Mutating a minibinder against a papain-family peptidase domain

The target is a Peptidase C1A papain C-terminal domain-containing protein from rosids.

Target sequence: SNTQSSDYLAATISGYETIPSNDEEALLKAVSQQPVSTVIDGSGYVFKYYSGGVFDGECGTEMSHAVAIVGYGINEEGTKYWLVKNSWGESWGENGYMRIKRDVDAPEGMCGLARLAFYPLA

Starting binder, 72 residues: MKIIKKYKKEIKKIVKEAKKKDPNITLLELEMEALAFLMVELKEEGEDTEKEFKKYAKDLSKYVKELLKELQ

A model of the two together, with the target as the first chain:
Amino acid sequence: SNTQSSDYLAATISGYETIPSNDEEALLKAVSQQPVSTVIDGSGYVFKYYSGGVFDGECGTEMSHAVAIVGYGINEEGTKYWLVKNSWGESWGENGYMRIKRDVDAPEGMCGLARLAFYPLA
Amino acid sequence: MKIIKKYKKEIKKIVKEAKKKDPNITLLELEMEALAFLMVELKEEGEDTEKEFKKYAKDLSKYVKELLKELQ
């Protein structure tokens, strides 16, 4: 019920800022303040048939598919995740969203999501 | 504008496909998808992507808005 954010959603974009590469901590701080665009390895079978749960399966780190990180959380089992909005409609994944494991050992993140991230400036 | 002109067809395809798959997609989401594509292309070409994005971000936003009007 934040009424000031509706004017902001219609606003003209004046620029973009990038987030330090390979730094999920910096990414977390940015996502806590606004949606963040990123590029993941969305090639291949795993993304095409993702249907639910916190994804922690096999993917590469090629920069082949743009998605939006719109949140983060921890599921009932204590697994940290990023909440990602895909552009493949509501029938894909969890009503158009995907949860991807967060704070993994690889600095580039699950599916390379921490390599190239940025957000718009109003 | 040079980079936008170079990838005009690809940006148009990205916007059309995203809109088709998610009719409720926002202007911001479309701009972010198009910008992400350009960031990848510039990075693979070895350019300073941060400096180039800031240089072209306003022009890209204008182009995506114009493209959406054409698709109505």

All structures and effects described here are computed, and none was measured in an experiment.

The first step is Lys65Glu, in the binder's third helix, where the lysine hydrogen bonds to the target's Thr12. The sequence containing it is predicted to bind more tightly and becomes the incumbent, the best design so far. Glu65 only grazes Thr12, but the binder's Ser61 now rests against that residue, while its Glu31 loses a contact with the target's Ile13. The lysine's hydrogen bond is evidently dispensable, and this lysine-rich helix may benefit from less positive charge.

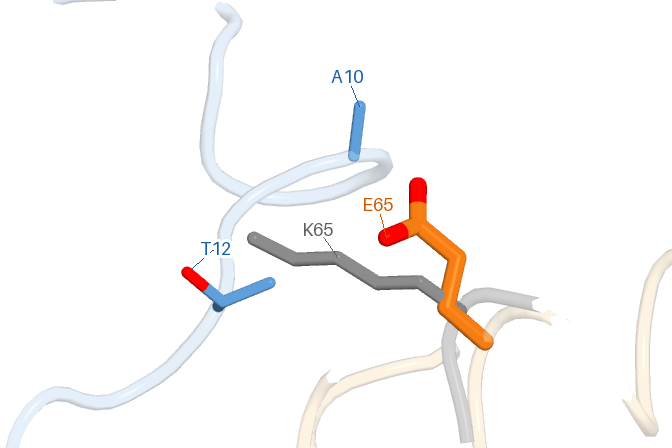
Lys65Glu near Ala10 and Thr12, with the old side chain in gray, the new one in orange and target residues in blue. Throughout, dashed lines are the polar contacts of just the one model drawn; only those that persist from model to model count as bonds in the text.

Next comes Asp22Asn, in a binder loop that lies against the target's Gly89. The predicted hold is neither tighter nor looser, so the incumbent stays. Asn22 hydrogen bonds to the backbone of the target's Ser87 and touches Ser87 and Trp88, but these extra contacts bring no clear gain.

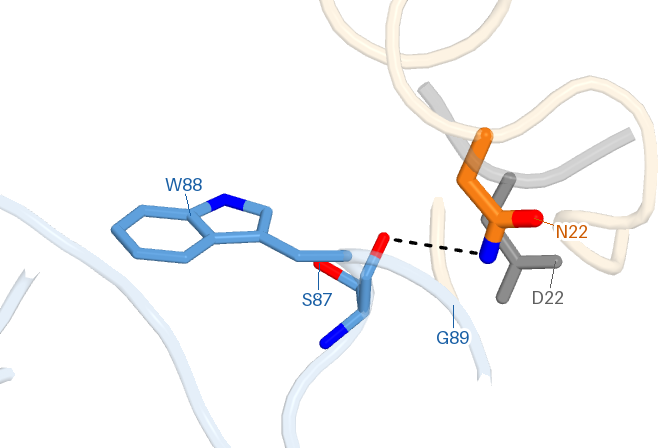
Asp22Asn with the target's Ser87, Trp88 and Gly89.

Tyr7Met changes a first-helix residue that has no lasting contact with the target. The variant shows reduced predicted binding and is dropped. Met7 makes no contact either, yet the binder's Met32 shifts away from the target's Phe118, and its Ala57 and Ser61 lose Gly15 and Thr12. The tyrosine may help brace the helices that do the binding.

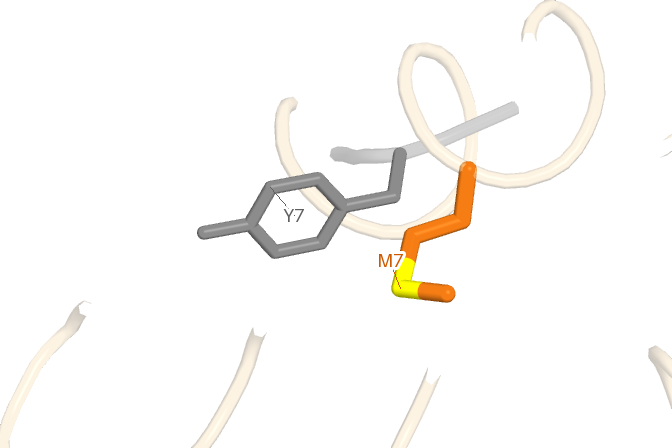
Tyr7Met, with no target residue near enough to draw.

Leu28His replaces a second-helix leucine that sits against the target's Pro120. The modelled complex appears less stable than the incumbent. Histidine still reaches Pro120, so the likely problem is chemistry: a polar ring suits the proline's hydrocarbon surface less well than leucine does.

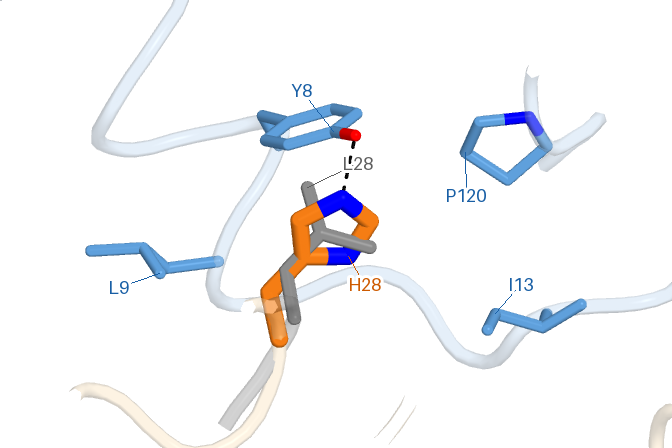
Leu28His among the target's Tyr8, Leu9, Ile13 and Pro120.

The following step is Leu27Trp + Ala36Met + Ala57Phe. Binder Leu27 brushes the target's Ala11, Ala36 rests on Phe118, and Ala57 on Gly15. This sequence is predicted to bind far more loosely, and it cannot be placed reliably on the target. All three side chains grow, so crowding is plausible, though no single mutation can be blamed.

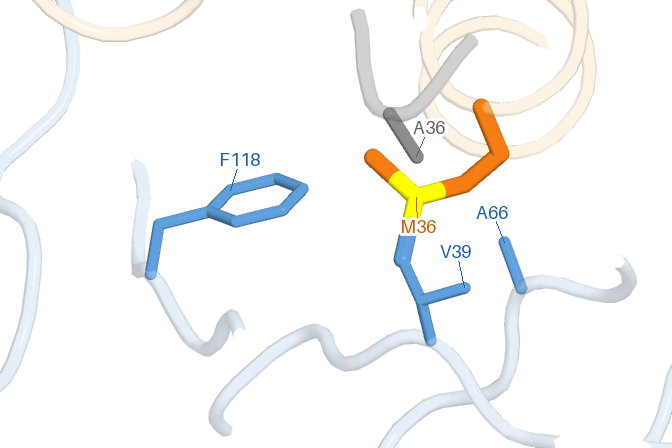
Ala36Met with the target's Val39, Ala66 and Phe118.

In Lys8Glu + Asp22Asn + Lys62Glu, binder Lys8 starts out clear of the target, Asp22 lies against Gly89, and Lys62 skims Thr12. The predicted hold tightens, and all three mutations enter the incumbent. Asn22 bonds to the target's Ser87 backbone and touches Ser87, Trp88 and Gly89, while the glutamates add no contacts. Since Asp22Asn alone made no clear difference, the charge reversals may contribute, by themselves or together with it.

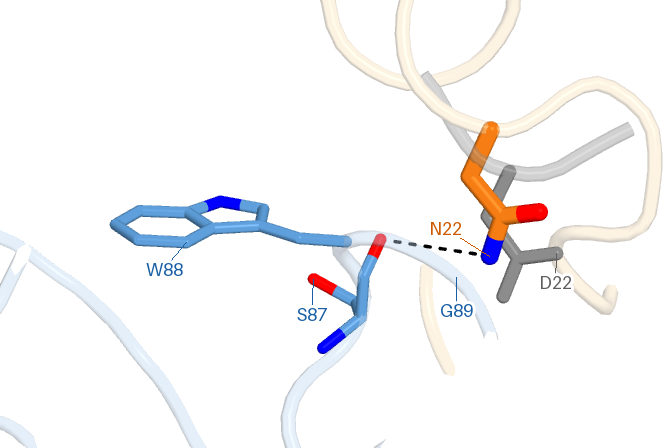
Asp22Asn beside the target's Ser87, Trp88 and Gly89.

Val40Ala shortens a second-helix side chain that leans on the target's Met63. The variant shows greatly reduced predicted binding. Alanine hardly reaches Met63, and although new contacts form elsewhere, binder Leu28 and Ala36 lose the target's Pro120 and Phe118. Valine's two methyl groups probably fill a space that keeps the helix seated.

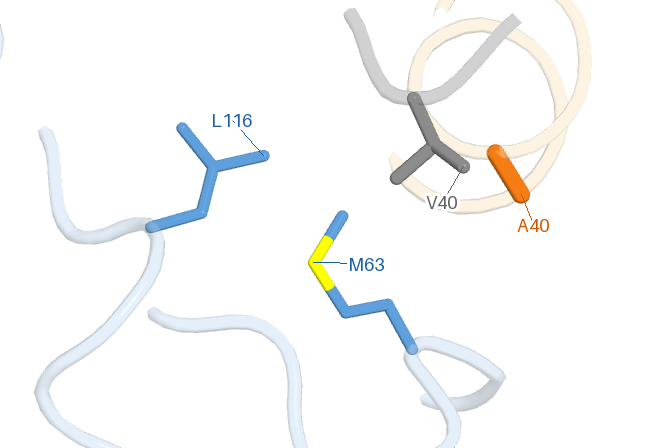
Val40Ala near the target's Met63 and Leu116.

Ala57Met lengthens a third-helix residue lying over the target's Gly15 and Tyr16. With it, the modelled complex appears much less stable than the incumbent. Methionine touches the target all the way from Ile13 to Tyr16, but the salt bridge from binder Lys54 to target Glu17 disappears, as does the contact of Leu28 with Pro120. Glycine lets a helix approach closely, and a long side chain probably props the two surfaces apart.

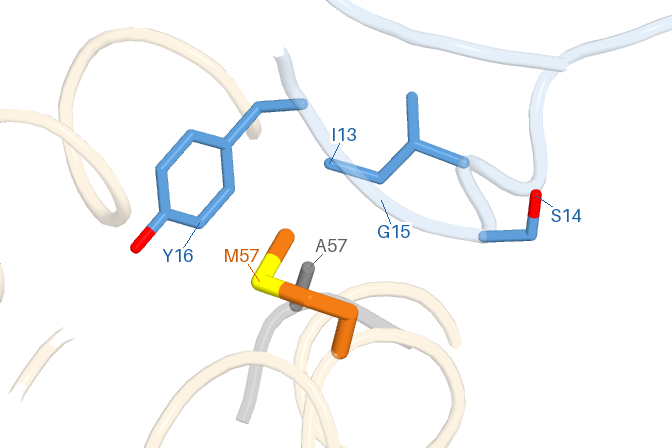
Ala57Met over the target's Ile13, Ser14, Gly15 and Tyr16.

Then comes Glu31Ala + Lys54Met + Lys58Tyr. Binder Glu31 and Lys58 lightly touch the target around Thr12 and Ile13, while Lys54 lies on Tyr16 and pairs with Glu17. The sequence is predicted to bind far more loosely, with no trustworthy arrangement of the complex. Methionine cannot make the salt bridge, which may matter, but the three effects cannot be separated.

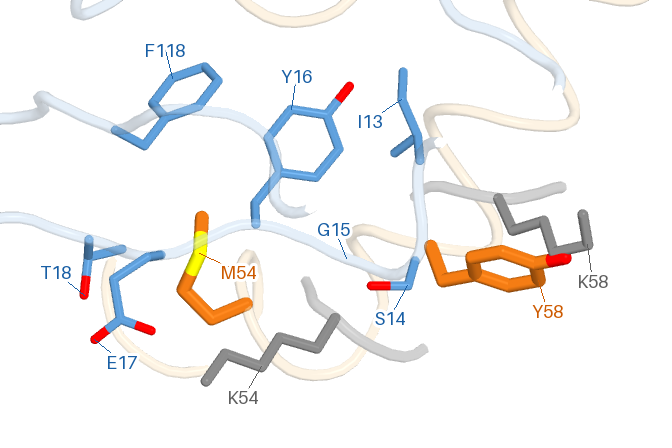
Lys54Met and Lys58Tyr along the target's Ile13 to Thr18, with Phe118.

Leu27Asn + Glu33Asp + Glu62Gln alters binder Leu27, currently without a stable contact, Glu33, which touches the target's Ala66 and bonds to its backbone, and Glu62, which grazes Thr12. The predicted hold is much looser. The shorter Asp33 keeps the hydrogen bond but gives up the packing, and neither new amide engages the target. Binder Ser61 also loses its bond to the target's Ile13 backbone, and Leu28 and Met39 lose Pro120 and Tyr16. Any of the three mutations could be responsible.

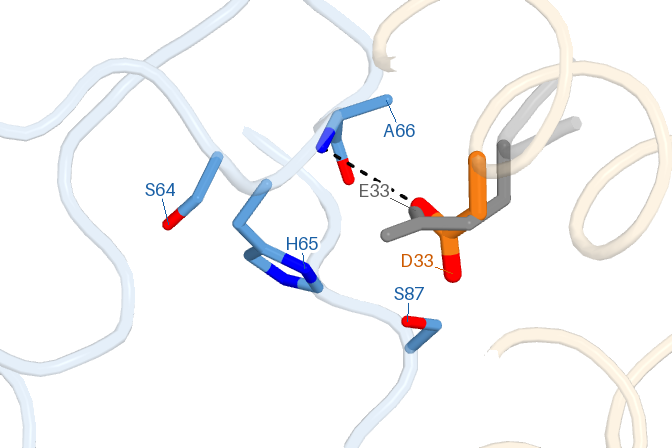
Glu33Asp with the target's Ser64, His65, Ala66 and Ser87.

Met39Phe changes a second-helix residue nestled against the target's Tyr16, Leu116 and Phe118. The variant shows sharply reduced predicted binding. Phenylalanine keeps only Leu116, and the whole binder shifts, giving up contacts at Leu28, Ala36 and Ser61. A broad, rigid ring seems to be the wrong shape for this hydrophobic patch.

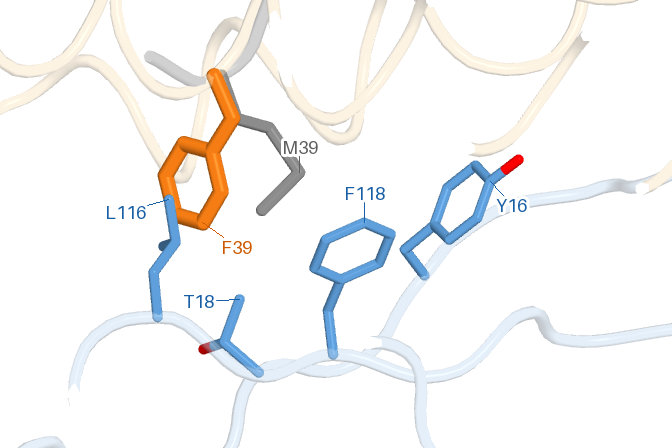
Met39Phe among the target's Tyr16, Thr18, Leu116 and Phe118.

Phe53Trp enlarges a third-helix ring that rests against the target's Tyr16. The modelled complex appears less stable than the incumbent. Tryptophan still meets Tyr16, but binder Leu28 comes away from Pro120, suggesting that the added bulk nudges the binder out of position.

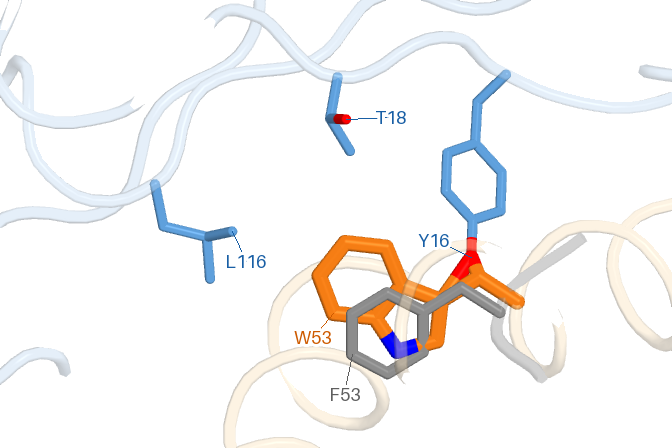
Phe53Trp near the target's Tyr16, Thr18 and Leu116.

Lys58Thr replaces a third-helix lysine in light contact with the target's Thr12, Ile13 and Ser14. This sequence is predicted to bind much more loosely. Threonine just reaches Ile13, and binder Lys54 and Ala57 stop packing against Tyr16 and Gly15. Being short and branched near the backbone, threonine may both cover less of the target and suit the helix less well.

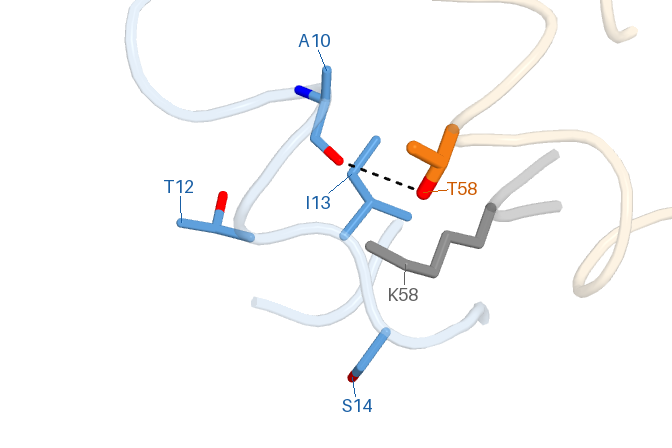
Lys58Thr beside the target's Ala10, Thr12, Ile13 and Ser14.

In Ala18Ser + Met39Ile + Glu62Lys, binder Ala18 is away from the interface, Met39 meets the target's Tyr16, Leu116 and Phe118, and Glu62 skims Thr12. The predicted hold is about the same, and the incumbent stays. Ile39 keeps all three partners, while Ser18 and Lys62 have none. Restoring Lys62 carries no clear net cost here, which argues against giving Glu62 sole credit for the earlier gain.

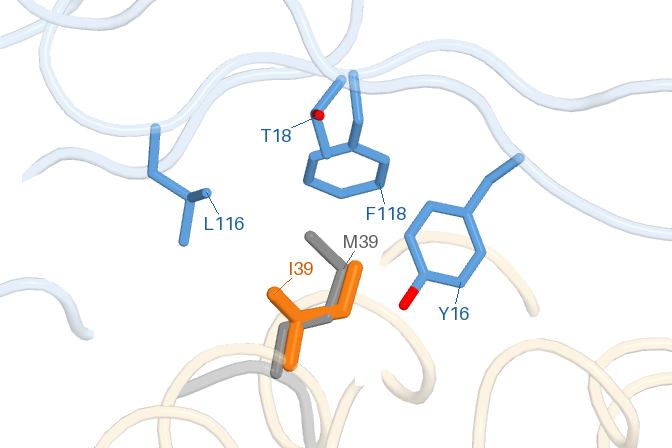
Met39Ile with the target's Tyr16, Thr18, Leu116 and Phe118.

Phe53Leu returns to the binder ring that rests on the target's Tyr16. The variant shows improved predicted binding and becomes the incumbent. Leucine keeps the same partner, so the contacts alone do not explain the gain. Taken with the tryptophan result, it suggests that a smaller hydrophobic side chain fits more comfortably.

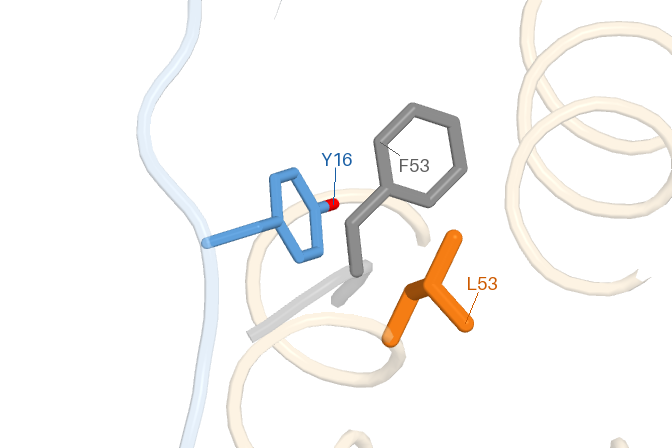
Phe53Leu against the target's Tyr16.

Glu41Gln removes a charge from a second-helix position with no persistent target contact. The modelled complex appears as stable as the incumbent, which is retained. Glutamine also stays clear of the target, so this charge probably matters little.

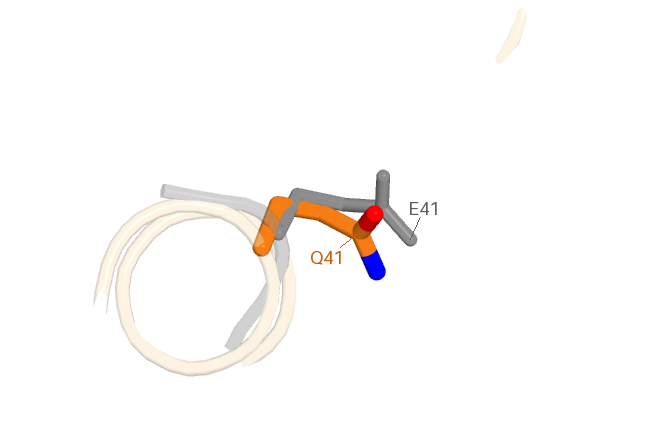
Glu41Gln, with no target residue within drawing range.

Met39Ile now comes alone, at the binder position facing the target's Tyr16, Leu116 and Phe118. The sequence is predicted to bind with essentially unchanged tightness, and Met39 stays. Isoleucine again reaches all three residues, so the patch seems to accept either aliphatic side chain, unlike the aromatic ring.

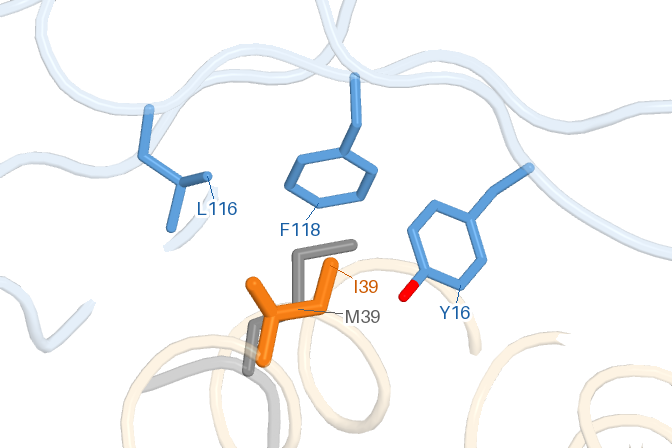
Met39Ile among the target's Tyr16, Leu116 and Phe118.

Glu31Gln neutralizes a second-helix residue that brushes the target's Ala11, Thr12 and Ile13. The predicted hold is looser. Glutamine settles against Ile13, but binder Leu27 and Leu28 lose Ala11 and Pro120. The new contact may come at the expense of its neighbors' fit.

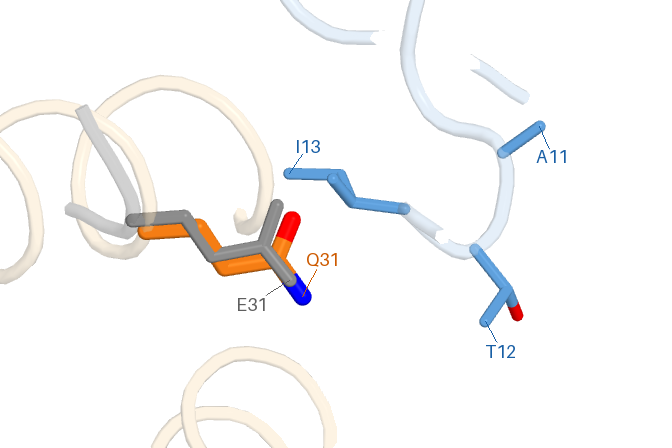
Glu31Gln near the target's Ala11, Thr12 and Ile13.

Glu65Asp shortens the binder glutamate that grazes the target's Thr12. The variant shows about the same predicted binding and is not adopted. Both Asp65 and binder Leu27 now lie against Thr12, without clear benefit. Either acid seems to serve, consistent with charge mattering more than length here.

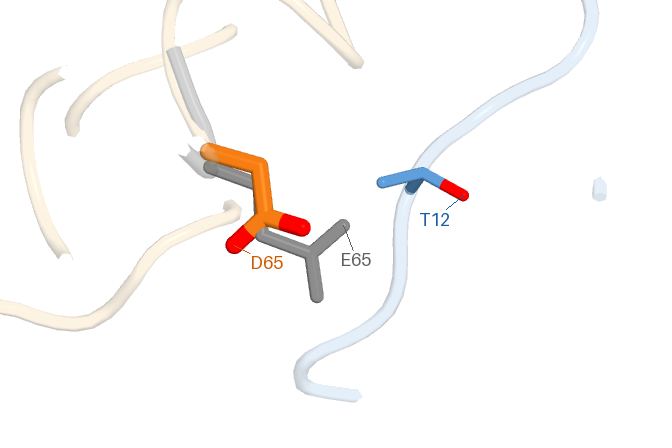
Glu65Asp beside the target's Thr12.

The best design overall carries Lys8Glu + Asp22Asn + Phe53Leu + Lys62Glu + Lys65Glu. Its modelled interface is confident, and it is predicted to bind far better than the start.

Final sequence: MKIIKKYEKEIKKIVKEAKKKNPNITLLELEMEALAFLMVELKEEGEDTEKELKKYAKDLSEYVEELLKELQ

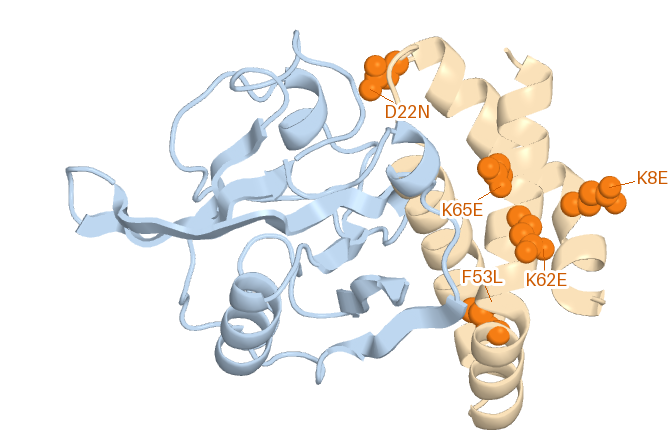
The final complex, with the target in pale blue, the binder in pale orange and the side chains that differ from the start as orange spheres.

The predictions favor a hydrophobic face on the binder's second helix: leucine at 28 against the target's Pro120, methionine or isoleucine at 39 against Tyr16, Leu116 and Phe118, and valine at 40 against Met63. Binder Met32, Leu35 and Ala36 complete the cover over Phe118, though none was varied alone. On the third helix, they favor a modest hydrophobic residue such as leucine at 53, a small alanine at 57 over the target's Gly15, lysine at 58 and an acid at 65.

Around that core, the best model keeps salt bridges from binder Glu29 and Lys54 to target Lys85 and Glu17, and hydrogen bonds from binder Asn22, Glu33 and Ser61 to the target backbone. The predictions argue against an aromatic ring at binder position 39, extra bulk at 53 or 57, histidine at 28, shortening Val40 or Lys58, and replacing Tyr7 with methionine or Glu31 with glutamine. They favor side chains that let both helices sit closely on the target over those that merely add contacts.